# An antibody Fv against a DUF433 domain

A loop phenylalanine, flanked by a glycine and a proline, was the most distinctive residue at this site on a DUF433 domain-containing protein from Terriglobia. Acidic residues lay to one side of it, and a methionine and another proline to the other. All structures and binding outcomes here were computer predictions, not measurements.

Target sequence: MSDSEEVARAITRDPETMHGVPVFSGTRVPVQTLFECIEGGDSLAEFLEGFPTVSSDLAIDALEEAKHLLLARTS

Starting Fv: VH: QVQLVQSGAEVKKPGASVKVSCKASGYTFTNYFISWVRQAPGQGIEWMGWINSKDGTTNYAQKVQGRVTMTTDRSTSTAYMDLRSLRSDDTAVYYCARMRYYKYLGIYYPLGIDVWGQGTTVTVSS VL: DVVMTQSPLSLPVTLGQPASISCRSSQSLEDELGQTNLNWFQQRPGQSPRRLIYKVPYRASGVPDRFSGSGSGTDFTLKISRVEAEDVGFYYCMQDGQLPLTFGGGTKVEIK

Backbone model:
């Protein structure tokens, strides 16, 4: 399954949702919020409690995509 | 295991000040806000304000603005609420409460009050 | 300020029977994230409040599943499917969608 397909399932962009920022699929929660919460010291479990429309699978898929992009980086 | 333990009961005269402490344990103190609320005898619950335990930023309810100062001591994981110029209608049980928040585009948003202290009774009488 | 109105003020209940408490807000509690910023707290006699429901309809950790929250927009309900003796006390709704945080006036639950 391609990386594009995984991103399409976990993360969506819609100009009418949150001004077009990337959100977790099926929610209005920006993907950026996961990273800001973790940067602020939250565990993944604490993030999921605070944003209960986001499933564990969606959050893990987003983290895996970020990991994949970072590990593929050449700069 | 998350706990908020408050200082003991206080009896004060009108015009005095009271400072209530709230010692936090079982979590990373700087990751949460502390809200202060009060409940007068036989009355509902009134929010007094909150403090960001990381940077000390506060937001006070209008009714107590000018009479309240909220502070924290990160080295002891303790929050304080100082209420000045006490009046008889300040008689209440005062609670500290842990509040989650998230930050989005530079603005802090609440994610709820999840843990309450045991309460501190403040009685203001002549 | 968002005004929170609870009813009834007093709710006599029969053990083992269902009970419902109503809360109405003066404006919608839905936020931009599609979350409803309505919470329910229980305060047993002589104790501090404890969280039951947050961001309706989600149940807080450790809260028995006989407690459920429902509603959207401005109208909300807390239900207890089978009342137990330990459920006696005051119940408060609270909104945390905007400052100041505001609470309903409370509902006293007591056994008939």
């Amino acid at each position: 399954m391609s990386d594009s397909e995984e991103v399409a399932r976990a993360i969506t962009r819609d100009p009418e949702t949150m001004h077009g920022v990337p959100v977790f699929s099926g929610t209005r929660v920006p993907v950026q919020t996961l990273f800001e919460c973790i940067e602020g010291g939250d565990s993944l479990a604490e993030f999921l409690e605070g944003f209960p429309t986001v499933s564990s699978d969606l959050a893990i898929d987003a983290l895996e995509e970020a990991k994949h992009l970072l590990l593929a980086r050449t700069s | 295991q998350v706990q908020l333990v408050q200082s003991g009961a206080e009896v004060k005269k009108p015009g005095a000040s009271v400072k209530v402490s709230c010692k936090a344990s079982g979590y990373t103190f700087t990751n949460y806000f502390i809200s202060w609320v009060r409940q007068a005898p036989g009355q509902g619950i009134e929010w007094m304000g909150w403090i960001n335990s990381k940077d000390g930023t506060t937001n006070y309810a209008q009714k107590v603005q000018g009479r309240v100062t909220m502070t924290t001591d990160r080295s002891t994981s303790t929050a304080y609420m100082d209420l000045r110029s006490l009046r008889s209608d300040d008689t209440a049980v005062y609670y500290c409460a842990r509040m989650r928040y998230y930050k989005y585009l530079g603005i802090y948003y609440p994610l709820g009050i999840d843990v309450w202290g045991q309460g501190t009774t403040v009685t203001v009488s002549s | 300020d968002v005004v929170m109105t609870q009813s009834p003020l007093s709710l006599p209940v029969t053990l083992g029977q269902p009970a419902s408490i109503s809360c109405r807000s003066s404006q919608s509690l839905e936020d931009e994230l599609g979350q409803t910023n309505l919470n329910w707290f229980q305060q047993r006699p002589g104790q501090s409040p404890r969280r039951l429901i947050y961001k309706v309809p989600y149940r807080a950790s450790g809260v028995p599943d006989r407690f459920s929250g429902s509603g959207s927009g401005t109208d909300f309900t807390l239900k207890i499917s089978r009342v137990e003796a330990e459920d006696v006390g005051f119940y408060y709704c609270m909104q945390d969608g905007q400052l100041p945080l505001t609470f309903g006036g409370g509902t006293k639950v007591e056994i008939k």

Numbering runs sequentially along each chain, without an antibody scheme. Binder residues are labelled heavy-chain or light-chain, and unlabelled residues are the target's. Each variant was built on and compared with the template, the best design up to that point.

## Around F51 and E49

The first variant combined heavy-chain Y102→F / light-chain L33→F. The tyrosine had rested on T33 and F51, and the leucine on M18, P30 and F51. This variant was predicted to bind more strongly than the starting design and became the template. Heavy-chain F102 kept the tyrosine's partners, while light-chain F33 covered M18 and P30. Both rings plausibly suited this largely nonpolar surface, though neither could be credited alone.

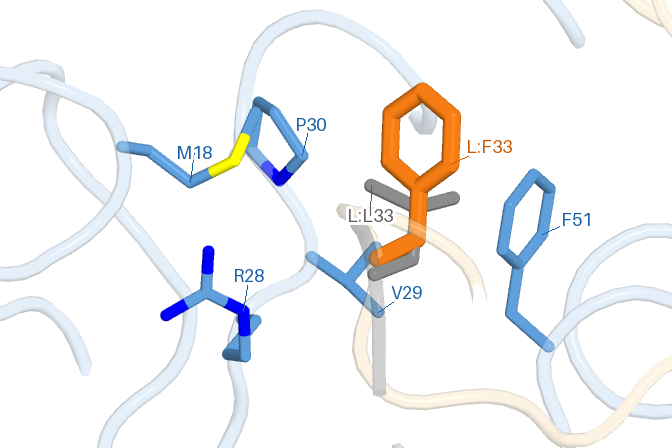
Light-chain L33→F near M18, P30 and F51, with the old side chain gray, the new one orange and target residues blue. Here and below, any dashes link polar atoms that lie close in one sampled model; a bond that most other predictions lack is treated as absent in the text.

Light-chain Y54→R / K55→L replaced a framework tyrosine that lay against E49, hydrogen-bonding to its backbone, and a lysine beside P52. The pair made the modelled binder more potent and was carried forward. The arginine kept the tyrosine's contacts and took over a salt bridge to E49 from light-chain R51. The leucine offered P52 an uncharged partner, and light-chain Q35 gained a hydrogen bond to the G50 backbone. Better matching of charge and nonpolar surface may explain the gain.

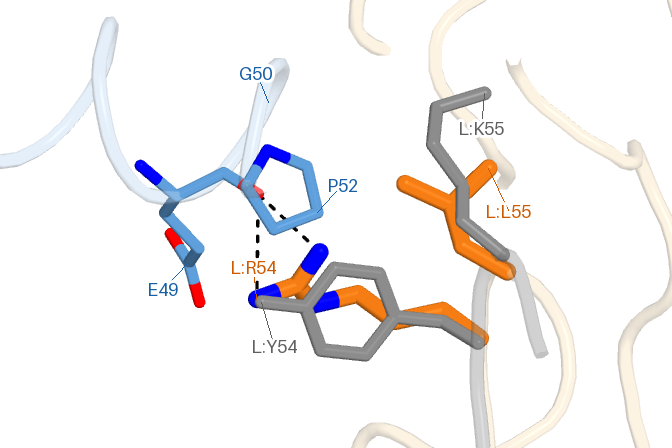
Light-chain Y54→R / K55→L beside E49, G50 and P52.

## The T33 helix and neighboring loops

Heavy-chain Y104→F / light-chain L55→I altered residues packed against M18, P30 and Q32, and against P52, respectively. The mutations weakened predicted binding. All those contacts survived and the isoleucine also reached G50, so the contacts left the decline unexplained.

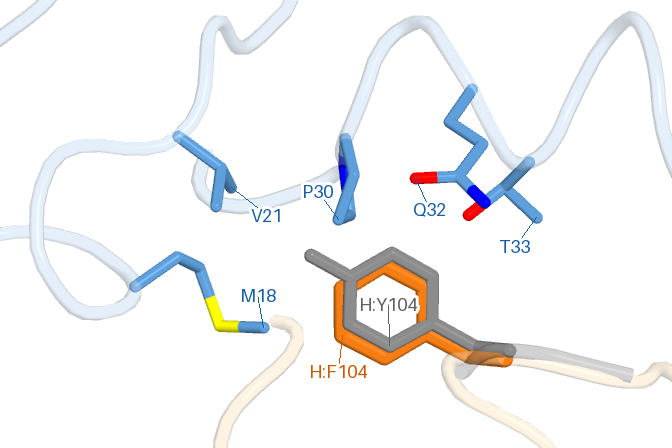
Heavy-chain Y104→F near M18, P30 and Q32.

Heavy-chain F102→Y / Y104→F moved a hydroxyl from the ring on M18, P30 and Q32 to the ring on T33 and F51. This variant was expected to bind far more weakly than the template. The new tyrosine hydrogen-bonded to T33 and E36, and the phenylalanine added V21. However, heavy-chain R100 lost its E49 salt bridge and light-chain E32 its backbone hydrogen bond to R28. New bonds apparently did not repay disturbances elsewhere.

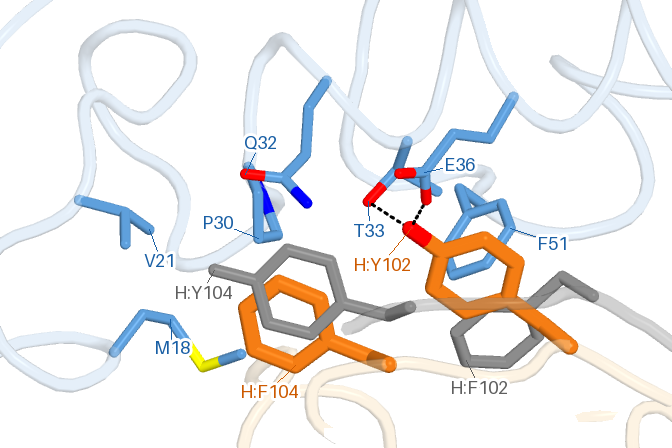
Heavy-chain F102→Y / Y104→F among M18, P30, T33, E36 and F51.

Heavy-chain F102→V / light-chain R54→Y changed the ring on T33 and F51 and the arginine paired with E49. The binder's predicted potency fell sharply. The valine touched C37 and F51 but missed T33, and the E49 salt bridge reverted to light-chain R51. Valine was probably too short, although undoing the arginine may also have mattered.

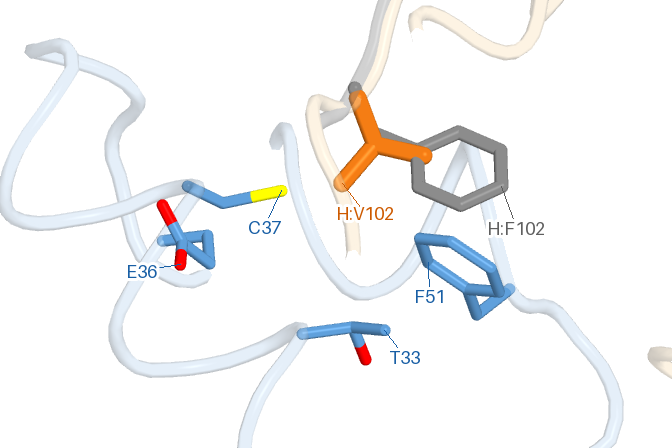
Heavy-chain F102→V near T33, C37 and F51.

## The acidic patch and the M18–P30 surface

Heavy-chain R100→F / light-chain F33→L replaced an arginine that bridged to D42 and E49 and bonded to the E46 backbone, along with the ring on M18 and P30. Predicted binding weakened greatly. No reliable pose emerged, so new contacts could not be read, but phenylalanine could not have supplied the arginine's charge or hydrogen bonds.

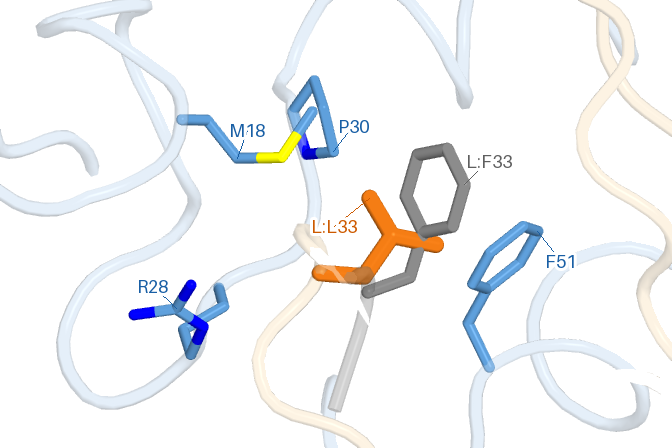
Light-chain F33→L with M18, P30 and F51.

Heavy-chain F102→N / light-chain E32→R exchanged the ring on T33 and F51 and a glutamate lying against M18. The variant was predicted to show much weaker binding than the template. The pose shifted: the asparagine bonded to D42 and the backbones of E36 and C37, the new arginine left M18, and heavy-chain R100 traded its E49 bridge for one with E46. Polar bonds seemed a poor substitute for nonpolar packing.

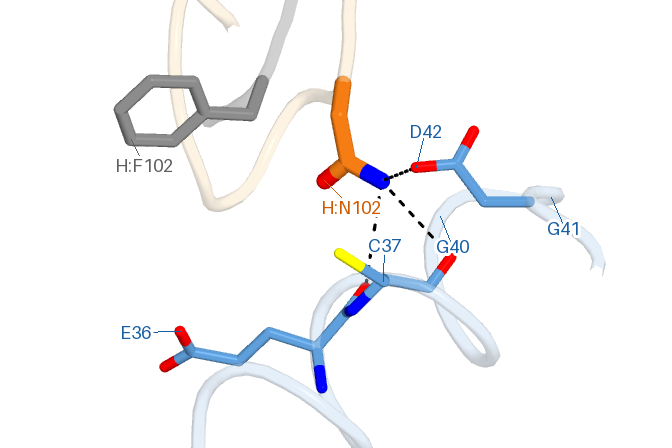
Heavy-chain F102→N near E36, C37 and D42, with the old binder laid onto the new pose.

In heavy-chain Y32→K / light-chain F33→Y, the outgoing tyrosine had only grazed E46, while the phenylalanine had covered M18 and P30. These mutations left the modelled binder far less potent. The lysine bridged to D42, and the new tyrosine lay on V29, P30 and F51. Both that ring and heavy-chain Y104 lost M18, which may have outweighed the added salt bridge.

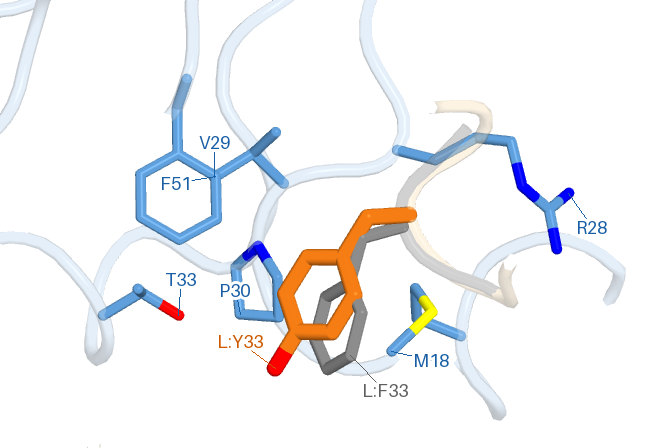
Light-chain F33→Y among M18, V29, P30 and F51.

Heavy-chain Y104→W / light-chain R54→M enlarged the ring on M18, P30 and Q32 and removed a charge facing E49. This greatly weakened computed binding. The tryptophan gained V21 but lost Q32. The methionine still lay against E49 without bonding to it, a likely cost even though light-chain R51 resumed the bridge.

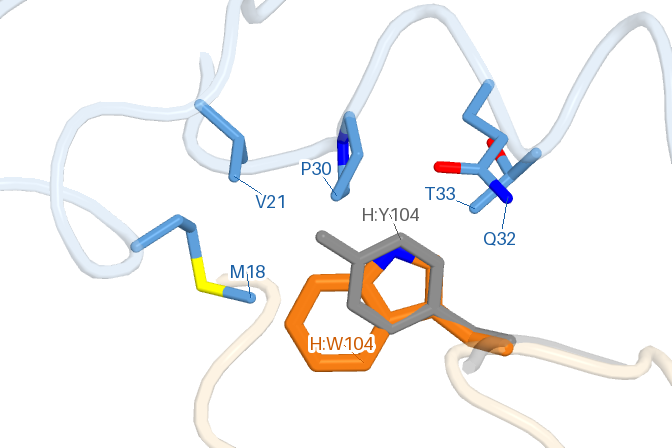
Heavy-chain Y104→W near M18, V21, P30 and Q32.

Heavy-chain Y104→A / light-chain L55→P removed the same ring and replaced the leucine on P52. The variant was expected to bind much less tightly than the template. The alanine made no lasting contact, and although the proline still met P52, the pose moved and light-chain R54 lost its packing and hydrogen bond with E49. Either the missing ring or proline's backbone constraint could have unseated the binder.

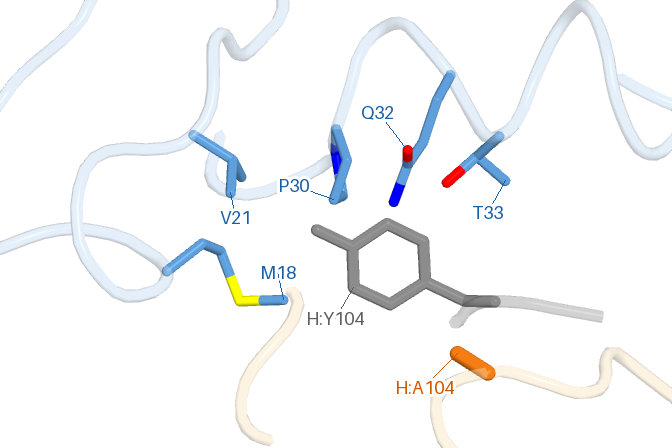
Heavy-chain Y104→A with M18, P30 and Q32.

## The light-chain loops and their surroundings

Light-chain E30→D / V56→A shortened two residues that had no persistent target contact. The pair rendered the binder more potent in the prediction, and this design became the template. Neither new residue engaged the target, and heavy-chain Y104 lost M18. The contacts did not account for the gain, though an indirect effect on loop shape was possible.

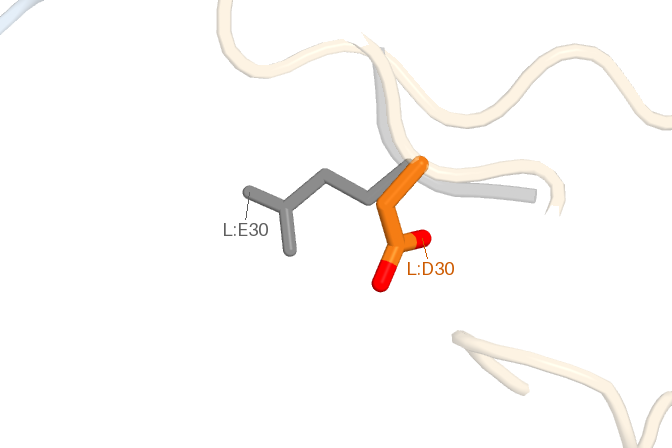
Light-chain E30→D, with no target residue close enough to be drawn.

Heavy-chain F102→V / light-chain F33→L put aliphatic side chains in place of the rings on T33 and F51 and on M18 and P30. Predicted binding dropped steeply. The leucine kept its partners, but the valine again swapped T33 for C37. Heavy-chain Y32 lost its hydrogen bond to E46 and heavy-chain L111 left G50, suggesting a looser fit around the smaller residues.

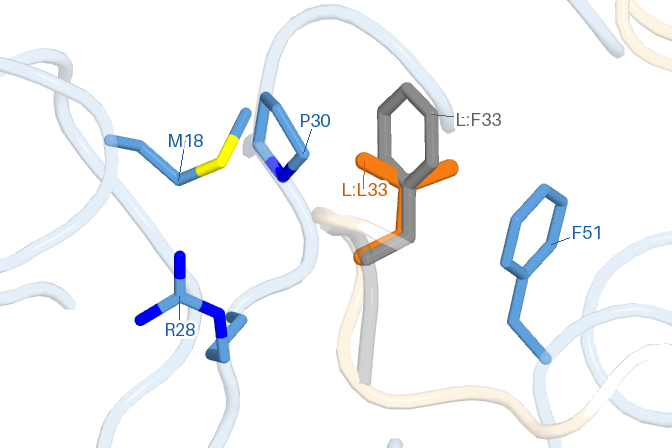
Light-chain F33→L beside M18, P30 and F51.

## The E49–P52 loop

Light-chain R54→I / Y58→E replaced the arginine holding E49 and a tyrosine resting on P52. This variant was predicted to bind far more weakly than the template. Its pose was too uncertain to interpret, but losing a positive charge and adding a negative one near E49 was probably unfavorable.

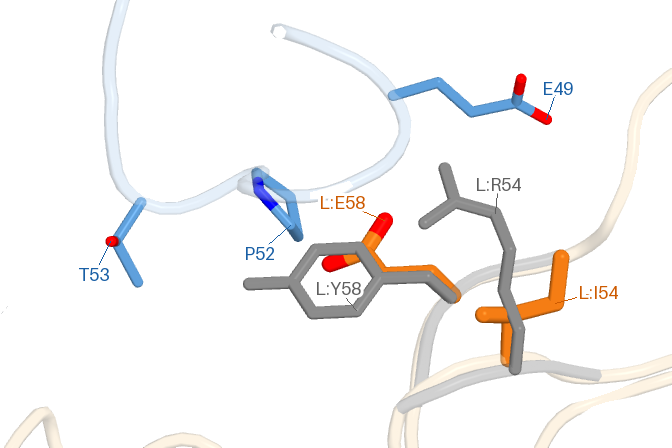
Light-chain R54→I / Y58→E near E49 and P52, with the variant laid onto the earlier design's pose.

Light-chain F33→Y / Y58→Q altered the ring on M18 and P30 and the ring on P52. The binder's expected potency was greatly reduced. No dependable pose was found, though more polar side chains may have suited these nonpolar partners poorly.

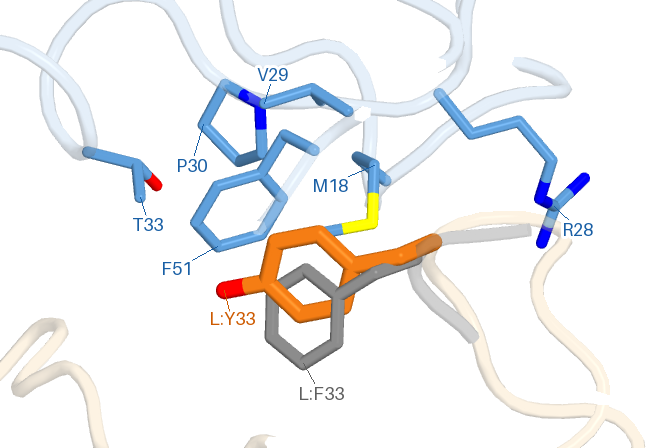
Light-chain F33→Y with M18, P30 and F51.

Heavy-chain L111→V / light-chain Y58→M changed residues packed on G50 and F51, and on P52, respectively. Together they strongly weakened modelled binding. The valine only brushed G50, the methionine retained P52, and light-chain R54 lost its salt bridge. Keeping both positions nonpolar was apparently insufficient, so reach and shape probably mattered too.

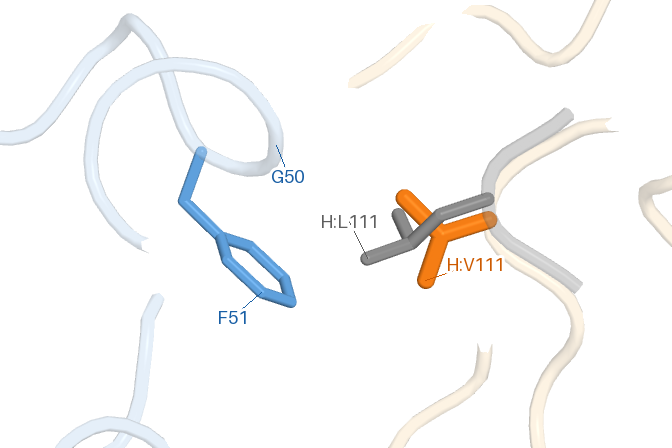
Heavy-chain L111→V beside G50 and F51.

## Near E36

Heavy-chain Y32→N / Y104→D replaced tyrosines that had hydrogen-bonded to E46 and packed on P30 and Q32, respectively. The variant was expected to show much weaker binding than the template. The asparagine found no stable partner, and the aspartate sat near E36, where like charges probably repelled. Light-chain F33 also moved from M18 toward V29 and F51.

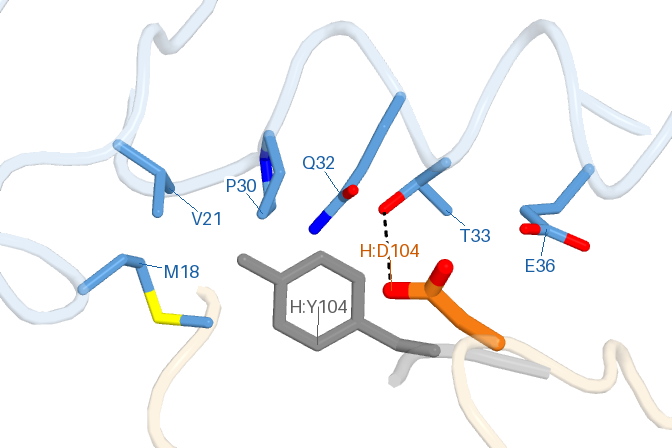
Heavy-chain Y104→D near P30, Q32 and E36.

Heavy-chain K103→N / light-chain F33→Y changed a lysine in marginal contact with E36 and the ring on M18 and P30. The resulting binder was predicted to be far less potent. Without a trustworthy pose the cause stayed uncertain, but every variant with this tyrosine had fared badly, casting suspicion on its hydroxyl.

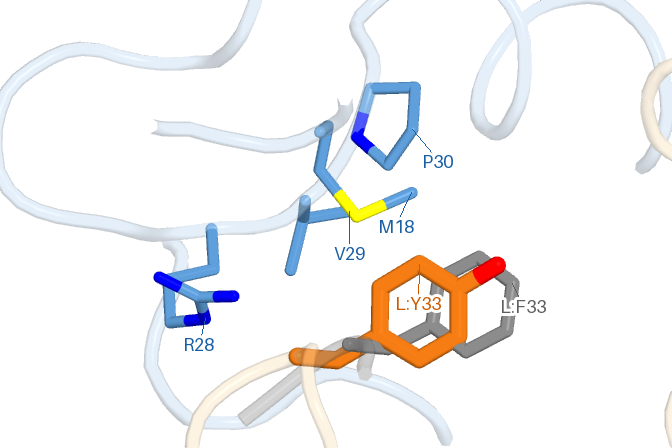
Light-chain F33→Y with M18, V29 and P30.

## What the site wanted

The best design carried heavy-chain Y102→F and light-chain E30→D / L33→F / Y54→R / K55→L / V56→A. It had a confidently modelled interface and was predicted to bind far better than the starting Fv.

Final Fv: VH: QVQLVQSGAEVKKPGASVKVSCKASGYTFTNYFISWVRQAPGQGIEWMGWINSKDGTTNYAQKVQGRVTMTTDRSTSTAYMDLRSLRSDDTAVYYCARMRYFKYLGIYYPLGIDVWGQGTTVTVSS VL: DVVMTQSPLSLPVTLGQPASISCRSSQSLDDEFGQTNLNWFQQRPGQSPRRLIRLAPYRASGVPDRFSGSGSGTDFTLKISRVEAEDVGFYYCMQDGQLPLTFGGGTKVEIK

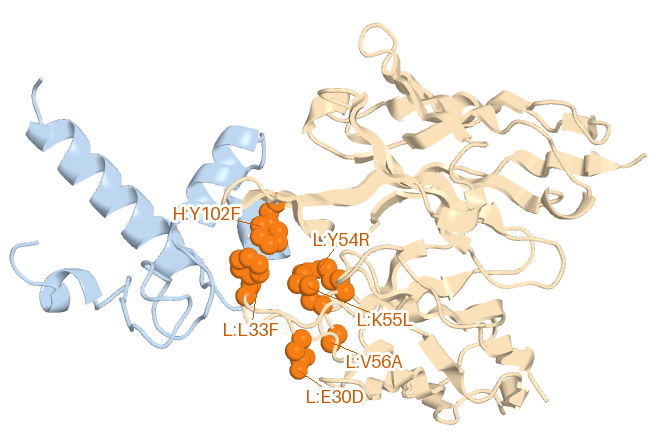
The whole final complex, with the target pale blue, the binder pale orange and side chains that differ from the start as orange spheres.

Because mutations came in pairs, single-position preferences remained inferences. The predictions favored phenylalanine at heavy-chain 102, against T33 and F51, and at light-chain 33, against M18 and P30. They favored arginine at heavy-chain 100, facing D42, E46 and E49, and at light-chain 54, holding E49. Around these, the best design used heavy-chain Y104 on P30 and Q32, heavy-chain L111 on G50 and F51, and light-chain L55 and Y58 on P52. Heavy-chain Y32 and light-chain E32 and Q35 supplied hydrogen bonds.

The predictions argued against shrinking the aromatic contacts, adding hydroxyls to the two phenylalanines, replacing the arginines with uncharged residues, or placing acids near E36 or E49. They favored close nonpolar packing from M18 to P52, with positive charge facing the acidic patch.